# Reshaping a minibinder against a DUF3240 protein

The starting design is a 92-residue minibinder with a sheet of beta strands, and it has no reliably predicted way of sitting on its target, a DUF3240 domain-containing protein from Methylobacillus. Every structure and outcome here is computed, and none is measured in the lab.

Target sequence: MSHTLIQLVVADRLEEAVIDWLLHYPQPLVFETGEVRQYGQPLHSLKEKVAGCRQQVLFTLELPSGQVDDLRSGLYQHFSTELVRFRAMKLE

Starting binder sequence: MARAQRVILQREWTASPSGRAKYRLTAVQDPDGSVRYILKIRYRDRRTGERRVHYAQFLAGPGDDPDDYERLAARIAERVAELRDEEDRRRR

Folding the sequences together gives this model.
Amino acid sequence: MSHTLIQLVVADRLEEAVIDWLLHYPQPLVFETGEVRQYGQPLHSLKEKVAGCRQQVLFTLELPSGQVDDLRSGLYQHFSTELVRFRAMKLE
Amino acid sequence: MARAQRVILQREWTASPSGRAKYRLTAVQDPDGSVRYILKIRYRDRRTGERRVHYAQFLAGPGDDPDDYERLAARIAERVAELRDEEDRRRR
Repeated sequence: MSHTLIQLVVADRLEEAVIDWLLHYPQPLVFETGEVRQYGQPLHSLKEKVAGCRQQVLFTLELPSGQVDDLRSGLYQHFSTELVRFRAMKLE
Repeated sequence: MARAQRVILQREWTASPSGRAKYRLTAVQDPDGSVRYILKIRYRDRRTGERRVHYAQFLAGPGDDPDDYERLAARIAERVAELRDEEDRRRR
């Protein structure tokens, strides 16, 4: 049975909403969160230009690979792909 | 999506005994039949005026009384508010 590492990169203001969604997922999920600073993109807001980066929250969780599509689909029924970025990496 | 499989007990937002916090307790049943209580607490940082959130989760044992979890939720919400007030007093 293969597993997939999921990363969600989430706009800072949406952290609470994403935590709520994950905690209410029909199957119990174990996930980690951490603040991250994103560099290399053009920054548009004054706050971001003063900070020199875009502040976001990284969520990390592992799932059996067969469950990934349901998670992704459910997540994007609730959140915009522009504000919650989904990354998946199959593990051996 | 697995919303149809959940046995949901969801209390309305409730003021903690002193009124310093609000909390919401939700019970969910996972596909394996186990029940989880999800506690979300909102309170305000006295120094900054910023809204803050605290999360807790409990795995219910067989035959556990939901009223016990409601009483626990109220106690935790009150304690979270108390600890934050004590920390604010000490920061000078």

Each design makes one or two swaps in the parent sequence, meaning the best binder so far, and is judged against that parent. Swapped positions, and the numbered strands they sit on, always belong to the binder.

## 1. What do Arg36Ile and Tyr55His do?

Result: The pair is expected to hurt. Strand 3 loses a positive charge and strand 4 gets a smaller aromatic ring. Neither this design nor its parent docks convincingly, so contacts cannot explain the decline. The starting design remains the parent.

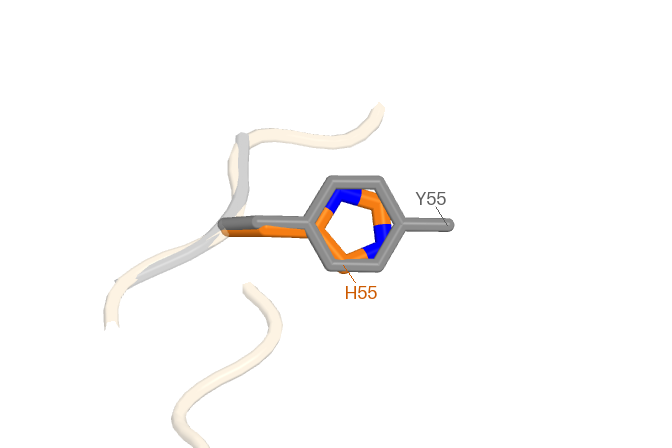
Tyr55His with the old binder laid onto the new pose, old side chain gray and new orange; target residues, blue in close-ups, are too distant to appear. Only one of the repeated predictions is pictured each time, with dashes for its possible hydrogen bonds; only those that persist from model to model count as bonds in the text.

## 2. Does Ala2Ile make a difference?

Result: Ala2Ile is predicted to change little. It adds hydrophobic bulk to a loop near the start of the chain, and the binder's placement stays uncertain. The swap is not kept.

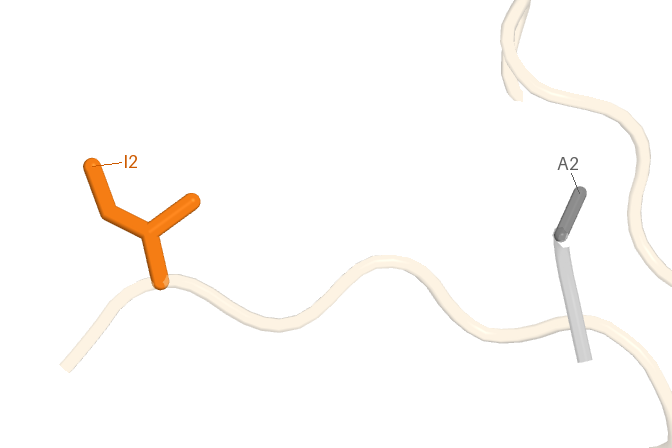
Ala2Ile with the old binder laid onto the new pose and no target residue in range.

## 3. How does Tyr55Lys fare?

Result: Tyr55Lys is predicted to destabilize the complex. A flexible, charged chain replaces the ring on strand 4. Position 55 may prefer a large aromatic residue, but without a trustworthy pose that is only a guess. Tyrosine stays.

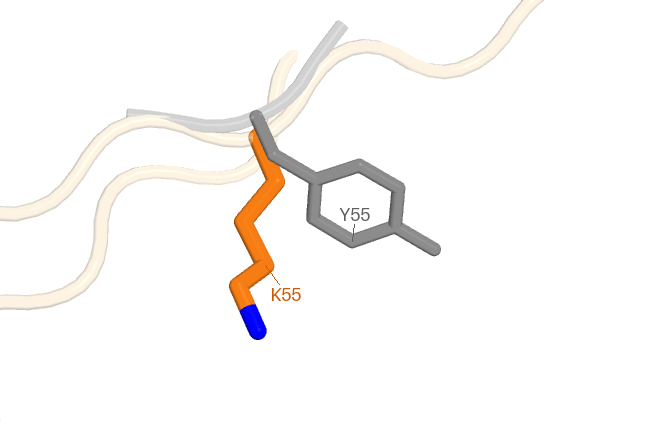
Tyr55Lys with the old binder overlaid on the new pose and no target residue nearby.

## 4. What happens with Lys40Arg?

Result: This swap is expected to hurt, although it preserves the positive charge on strand 3. There is still no dependable interface to show why, and the parent is unchanged.

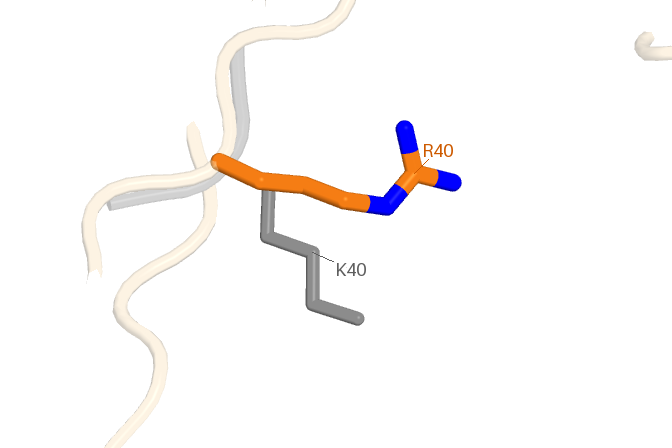
Lys40Arg with the old binder overlaid on the new pose, too far from any target residue to include one.

## 5. What does Asp30Asn change?

Result: Asp30Asn is predicted to stabilize the complex. The binder now takes a definite position, with Asn30 on strand 2 resting against Pro28 in a target loop. Asparagine is about the size of aspartate but neutral, which plausibly suits proline's nonpolar ring better. This design becomes the parent sequence.

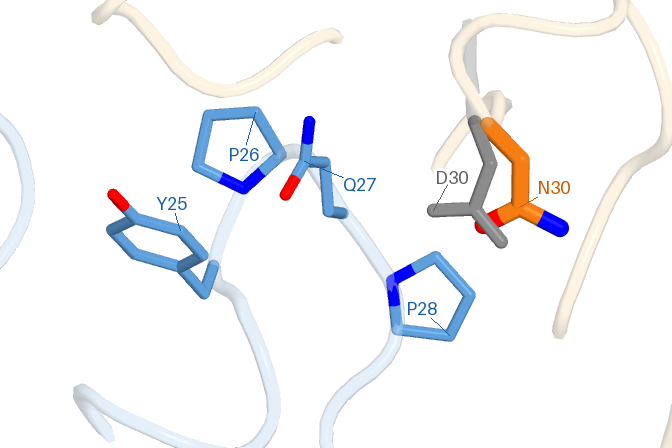
Asp30Asn beside target Tyr25, Pro26, Gln27 and Pro28.

## 6. How does Arg6His affect the complex?

Result: Arg6His is expected to help. In this binder loop, arginine makes no consistent contact with the target. Histidine hydrogen-bonds to the backbone of target His24 and leans against target Pro26. Its compact ring offers polar atoms and a flat face, which may explain the fit. The swap is carried forward.

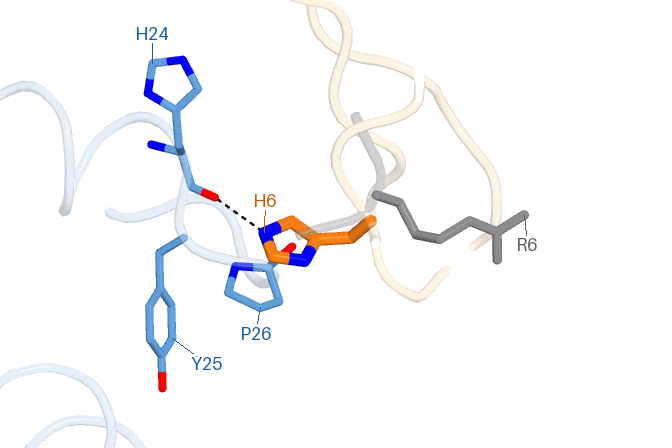
Arg6His with target His24, Tyr25 and Pro26.

## 7. What comes of Arg24Leu with Tyr55Trp?

Result: Together they are predicted to stabilize the complex. On strand 2, Arg24Leu gives up only a glancing contact with target Asp20. On strand 4, Tyr55 lies against Ile19 and Leu23 of the target helix and hydrogen-bonds to its Asp20. Tryptophan keeps these interactions and also presses against target Glu16 and Asp20.

The larger ring, covering more helix while still donating a hydrogen bond, is a plausible explanation, though neither swap is tested alone. Both join the parent.

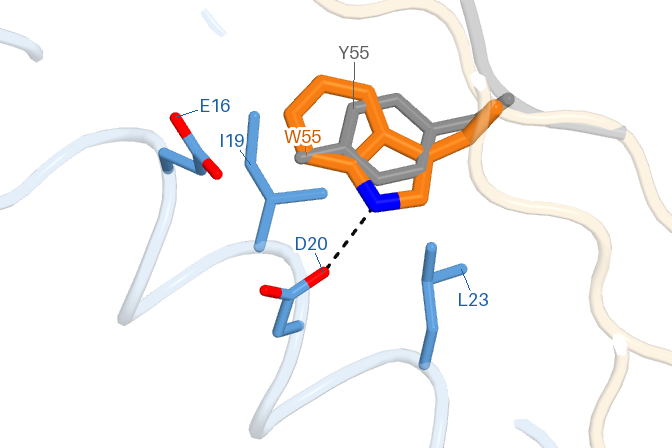
Tyr55Trp with target Glu16, Ile19, Asp20 and Leu23.

## 8. What do Ile38Glu and Arg51Gln do?

Result: These swaps are expected to hurt badly, and the binder loses its defined placement. In the parent, Ile38 on strand 3 nestles against target Leu23 and His24, while Arg51 on strand 4 forms a salt bridge with target Glu16. Putting a charge beside leucine could be costly, as could removing the bridge. Both swaps are dropped.

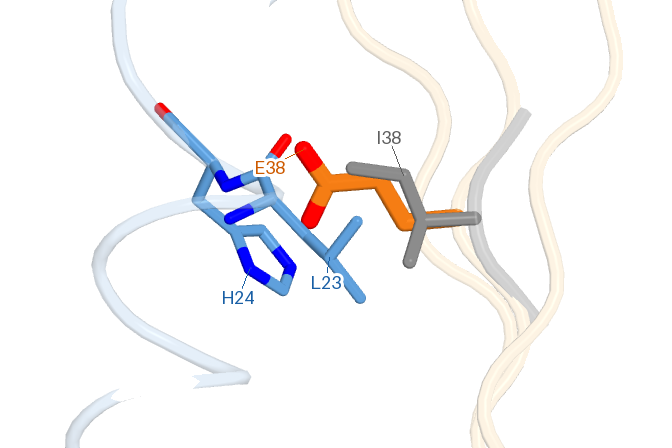
Ile38Glu laid onto the parent's pose, with target Leu23 and His24.

## 9. How do Val28Ala and Ile38Val fare?

Result: The pair is predicted to destabilize the complex strongly. On strand 2, alanine loses Val28's faint contact with target His24 and Tyr25. Val38 still meets target Leu23 and His24, and binder Thr26 even gains a hydrogen bond to that histidine. Shortening both side chains may loosen the fit, but the contacts do not explain so large a decline. The parent stands.

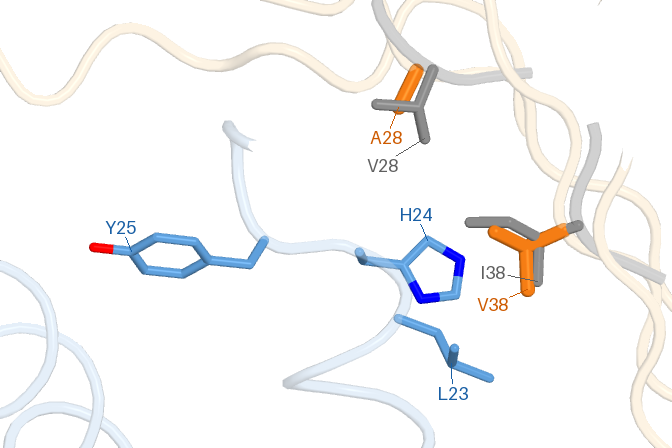
Ile38Val and Val28Ala with target Leu23, His24 and Tyr25.

## 10. What follows from Gln29Arg and Arg36Gln?

Result: The combination is expected to hurt greatly, leaving no reliable pose. Gln29 on strand 2 only grazes target Pro26. Arg36 is more involved, hydrogen-bonding to the backbone of target Leu23 and Tyr25 and lying against Pro28. Its loss looks the likelier cause, but this design cannot separate the swaps. Neither is kept.

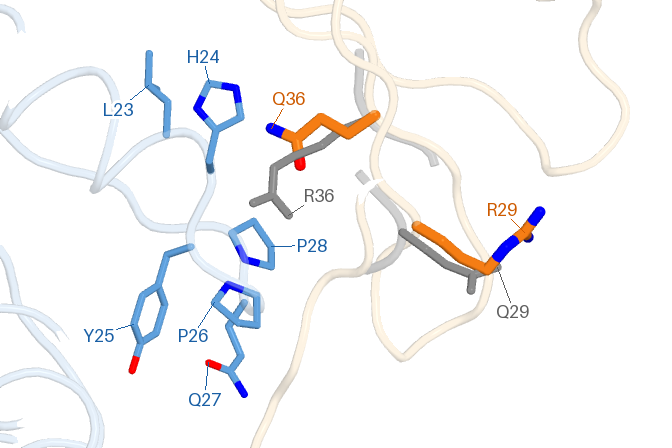
Arg36Gln and Gln29Arg laid onto the parent's pose, with target Leu23 through Pro28.

## 11. What changes with Thr26Ser and Gln57Val?

Result: These swaps are expected to help. On strand 2, Thr26 rests against target His24, whereas serine hydrogen-bonds to it, and binder Val28 now settles against the same histidine. On strand 4, valine turns Gln57's marginal contact with target Leu23 into hydrophobic packing.

Dropping threonine's methyl group may free the hydroxyl to orient better, and valine is a natural partner for leucine. Either could account for the gain, and both enter the parent sequence.

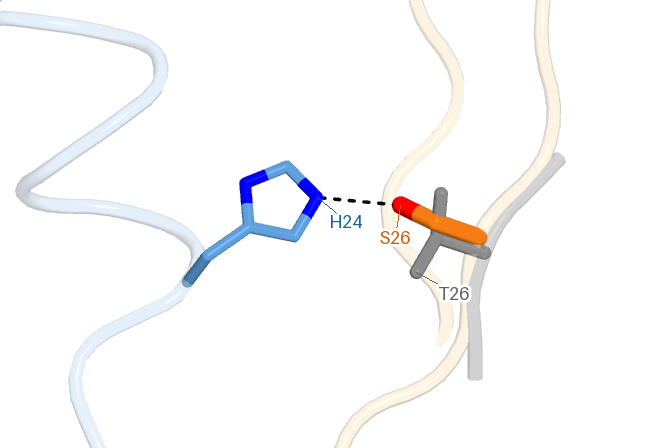
Thr26Ser beside target His24.

## 12. What do Arg36Met and Arg51Pro do?

Result: They are predicted to destabilize the complex severely, and docking becomes uncertain. Methionine cannot donate the hydrogen bonds that Arg36 makes to the target backbone. Proline removes Arg51's salt bridge with target Glu16 and may also distort strand 4. Both arginines stay.

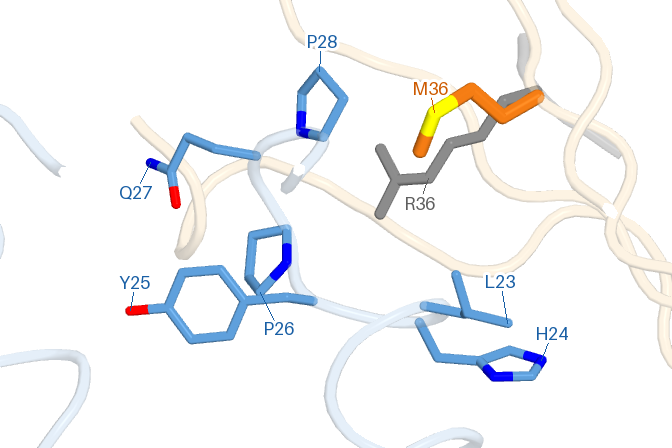
Arg36Met laid onto the parent's pose, with target Leu23 through Pro28.

## 13. How do Pro31Arg and Leu59Ala play out?

Result: This pair is expected to hurt a great deal, with no convincing pose remaining. Pro31 sits against target Gln27 and may stiffen its own loop. Leu59 on strand 4 has no lasting target contact, so any cost there is probably indirect, perhaps through the binder's fold. The design is set aside.

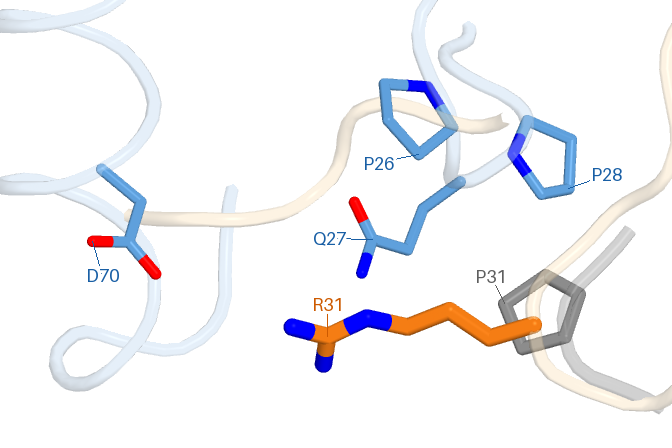
Pro31Arg laid onto the parent's pose, with target Pro26, Gln27, Pro28 and Asp70.

## 14. What about Gln29Ala with Arg36His?

Result: The swaps are predicted to destabilize the complex sharply, and the binder cannot be placed with confidence. Gln29 has only its light touch on target Pro26 to lose. Histidine can donate hydrogen bonds, but may be too short to reach the backbone of target Leu23 and Tyr25 as Arg36 does. The parent is retained.

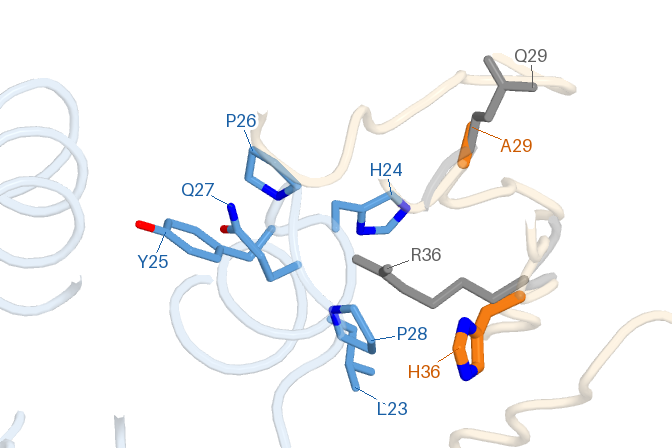
Arg36His and Gln29Ala laid onto the parent's pose, with target Leu23 through Pro28.

## 15. What happens with Lys40Ala and Arg42Ala?

Result: The two alanines are expected to hurt severely, and the pose is no longer dependable. In the parent, Lys40 lies along target Glu16 and Asp20 and forms salt bridges with them, while Arg42 also pairs with Glu16. Strand 3 probably needs positive charge opposite this acidic helix face, although each residue's share is unknown. Neither swap is kept.

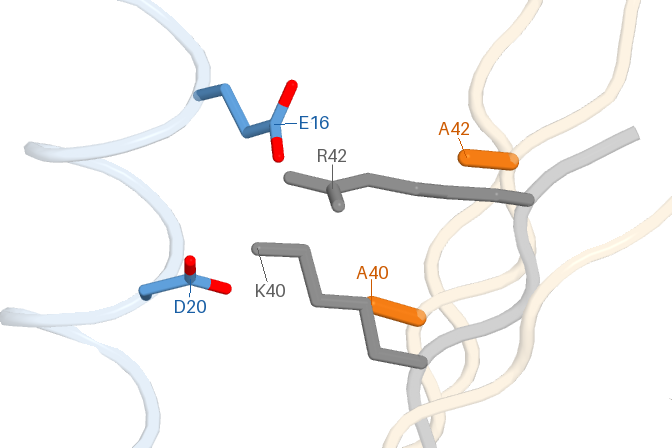
Lys40Ala and Arg42Ala laid onto the parent's pose, with target Glu16 and Asp20.

## 16. What does Gln10Leu do?

Result: Gln10Leu is predicted to be roughly neutral. Neither side chain at this strand 1 position engages the target consistently. Binder Val7 picks up contact with target His24, but without a clear benefit, so glutamine stays.

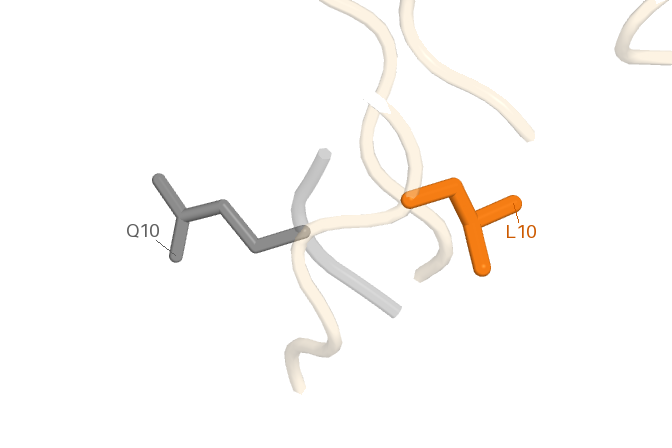
Gln10Leu with the old binder laid onto the new pose and no target residue nearby.

## 17. How does Gln29Arg fare alone?

Result: Little change is expected. Arginine skims target Pro26 just as glutamine does, which suggests that this swap contributes little to the decline in design 10. It is not carried forward.

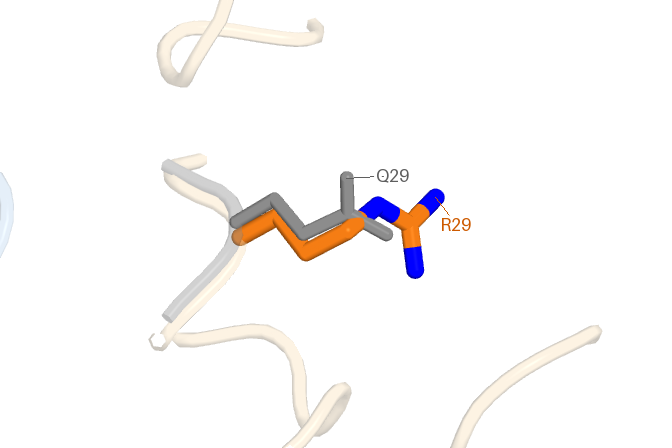
Gln29Arg, with no target residue close enough to draw.

## 18. How does Arg36Gln fare alone?

Result: Arg36Gln is predicted to destabilize the complex strongly, and by itself leaves the binder without a settled pose. Glutamine is polar but shorter and uncharged, so it probably cannot bridge the backbone of target Leu23 and Tyr25 while lying against Pro28. This swap is enough to account for design 10, and Arg36 stays.

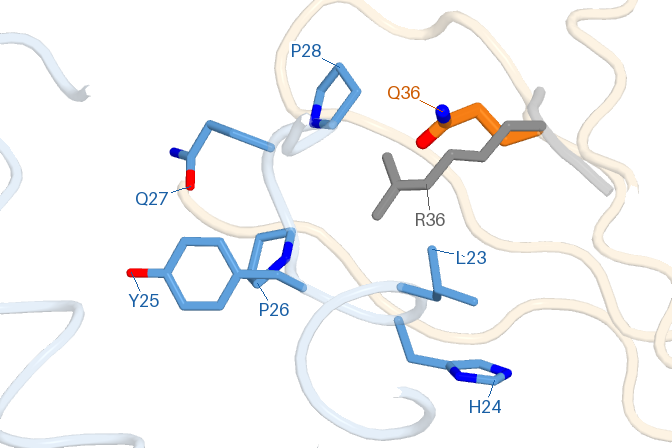
Arg36Gln laid onto the parent's pose, with target Leu23 through Pro28.

## 19. What do Arg36Tyr and Ile38Lys do?

Result: The pair is expected to hurt badly, and placement is again uncertain. Tyrosine's rigid ring is unlikely to reproduce arginine's hydrogen bonds to the target backbone, and lysine brings a charge to where isoleucine meets target Leu23 and His24. Both swaps are discarded.

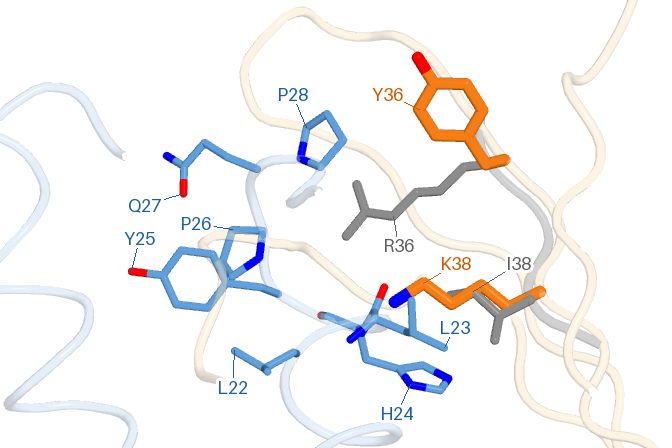
Arg36Tyr and Ile38Lys laid onto the parent's pose, with target Leu22 through Pro28.

## What this target wants from a binder

The best overall is design 11, which carries Arg6His, Arg24Leu, Thr26Ser, Asp30Asn, Tyr55Trp and Gln57Val. It is predicted to form a far better complex than the starting design, with a confidently modelled interface.

Final binder sequence: MARAQHVILQREWTASPSGRAKYLLSAVQNPDGSVRYILKIRYRDRRTGERRVHWAVFLAGPGDDPDDYERLAARIAERVAELRDEEDRRRR

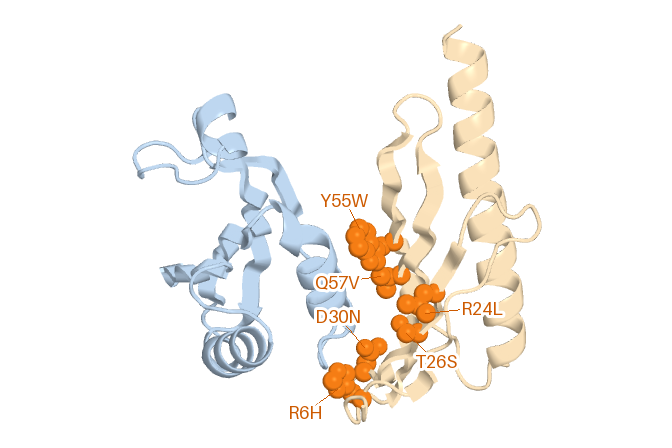
The final complex, with the target pale blue, the binder pale orange and side chains that differ from the start as orange spheres.

Along the target helix, the predictions favor positive charge opposite Glu16 and Asp20, supplied by binder Lys40, Arg42 and Arg51. Beside these, they favor a large aromatic hydrogen-bond donor at binder position 55, covering target Ile19 and Leu23 and bonding to Asp20. Branched hydrophobic residues at binder positions 28, 38 and 57 surround target Leu23 and His24, and binder Ser26 offers that histidine a small polar partner.

Where the helix gives way to a loop, the clearest predicted requirement is binder Arg36, a long donor that reaches the target backbone. Single swaps also support histidine at binder position 6 and neutral asparagine at 30, next to the target's prolines, while binder Pro31 meets target Gln27.

The predictions argue against replacing Arg36 or putting lysine at binder position 55. On the less certain evidence of paired swaps, they also disfavor charging position 38, shrinking 28 and 38 together, stripping away the salt bridges, and changing Pro31 along with Leu59.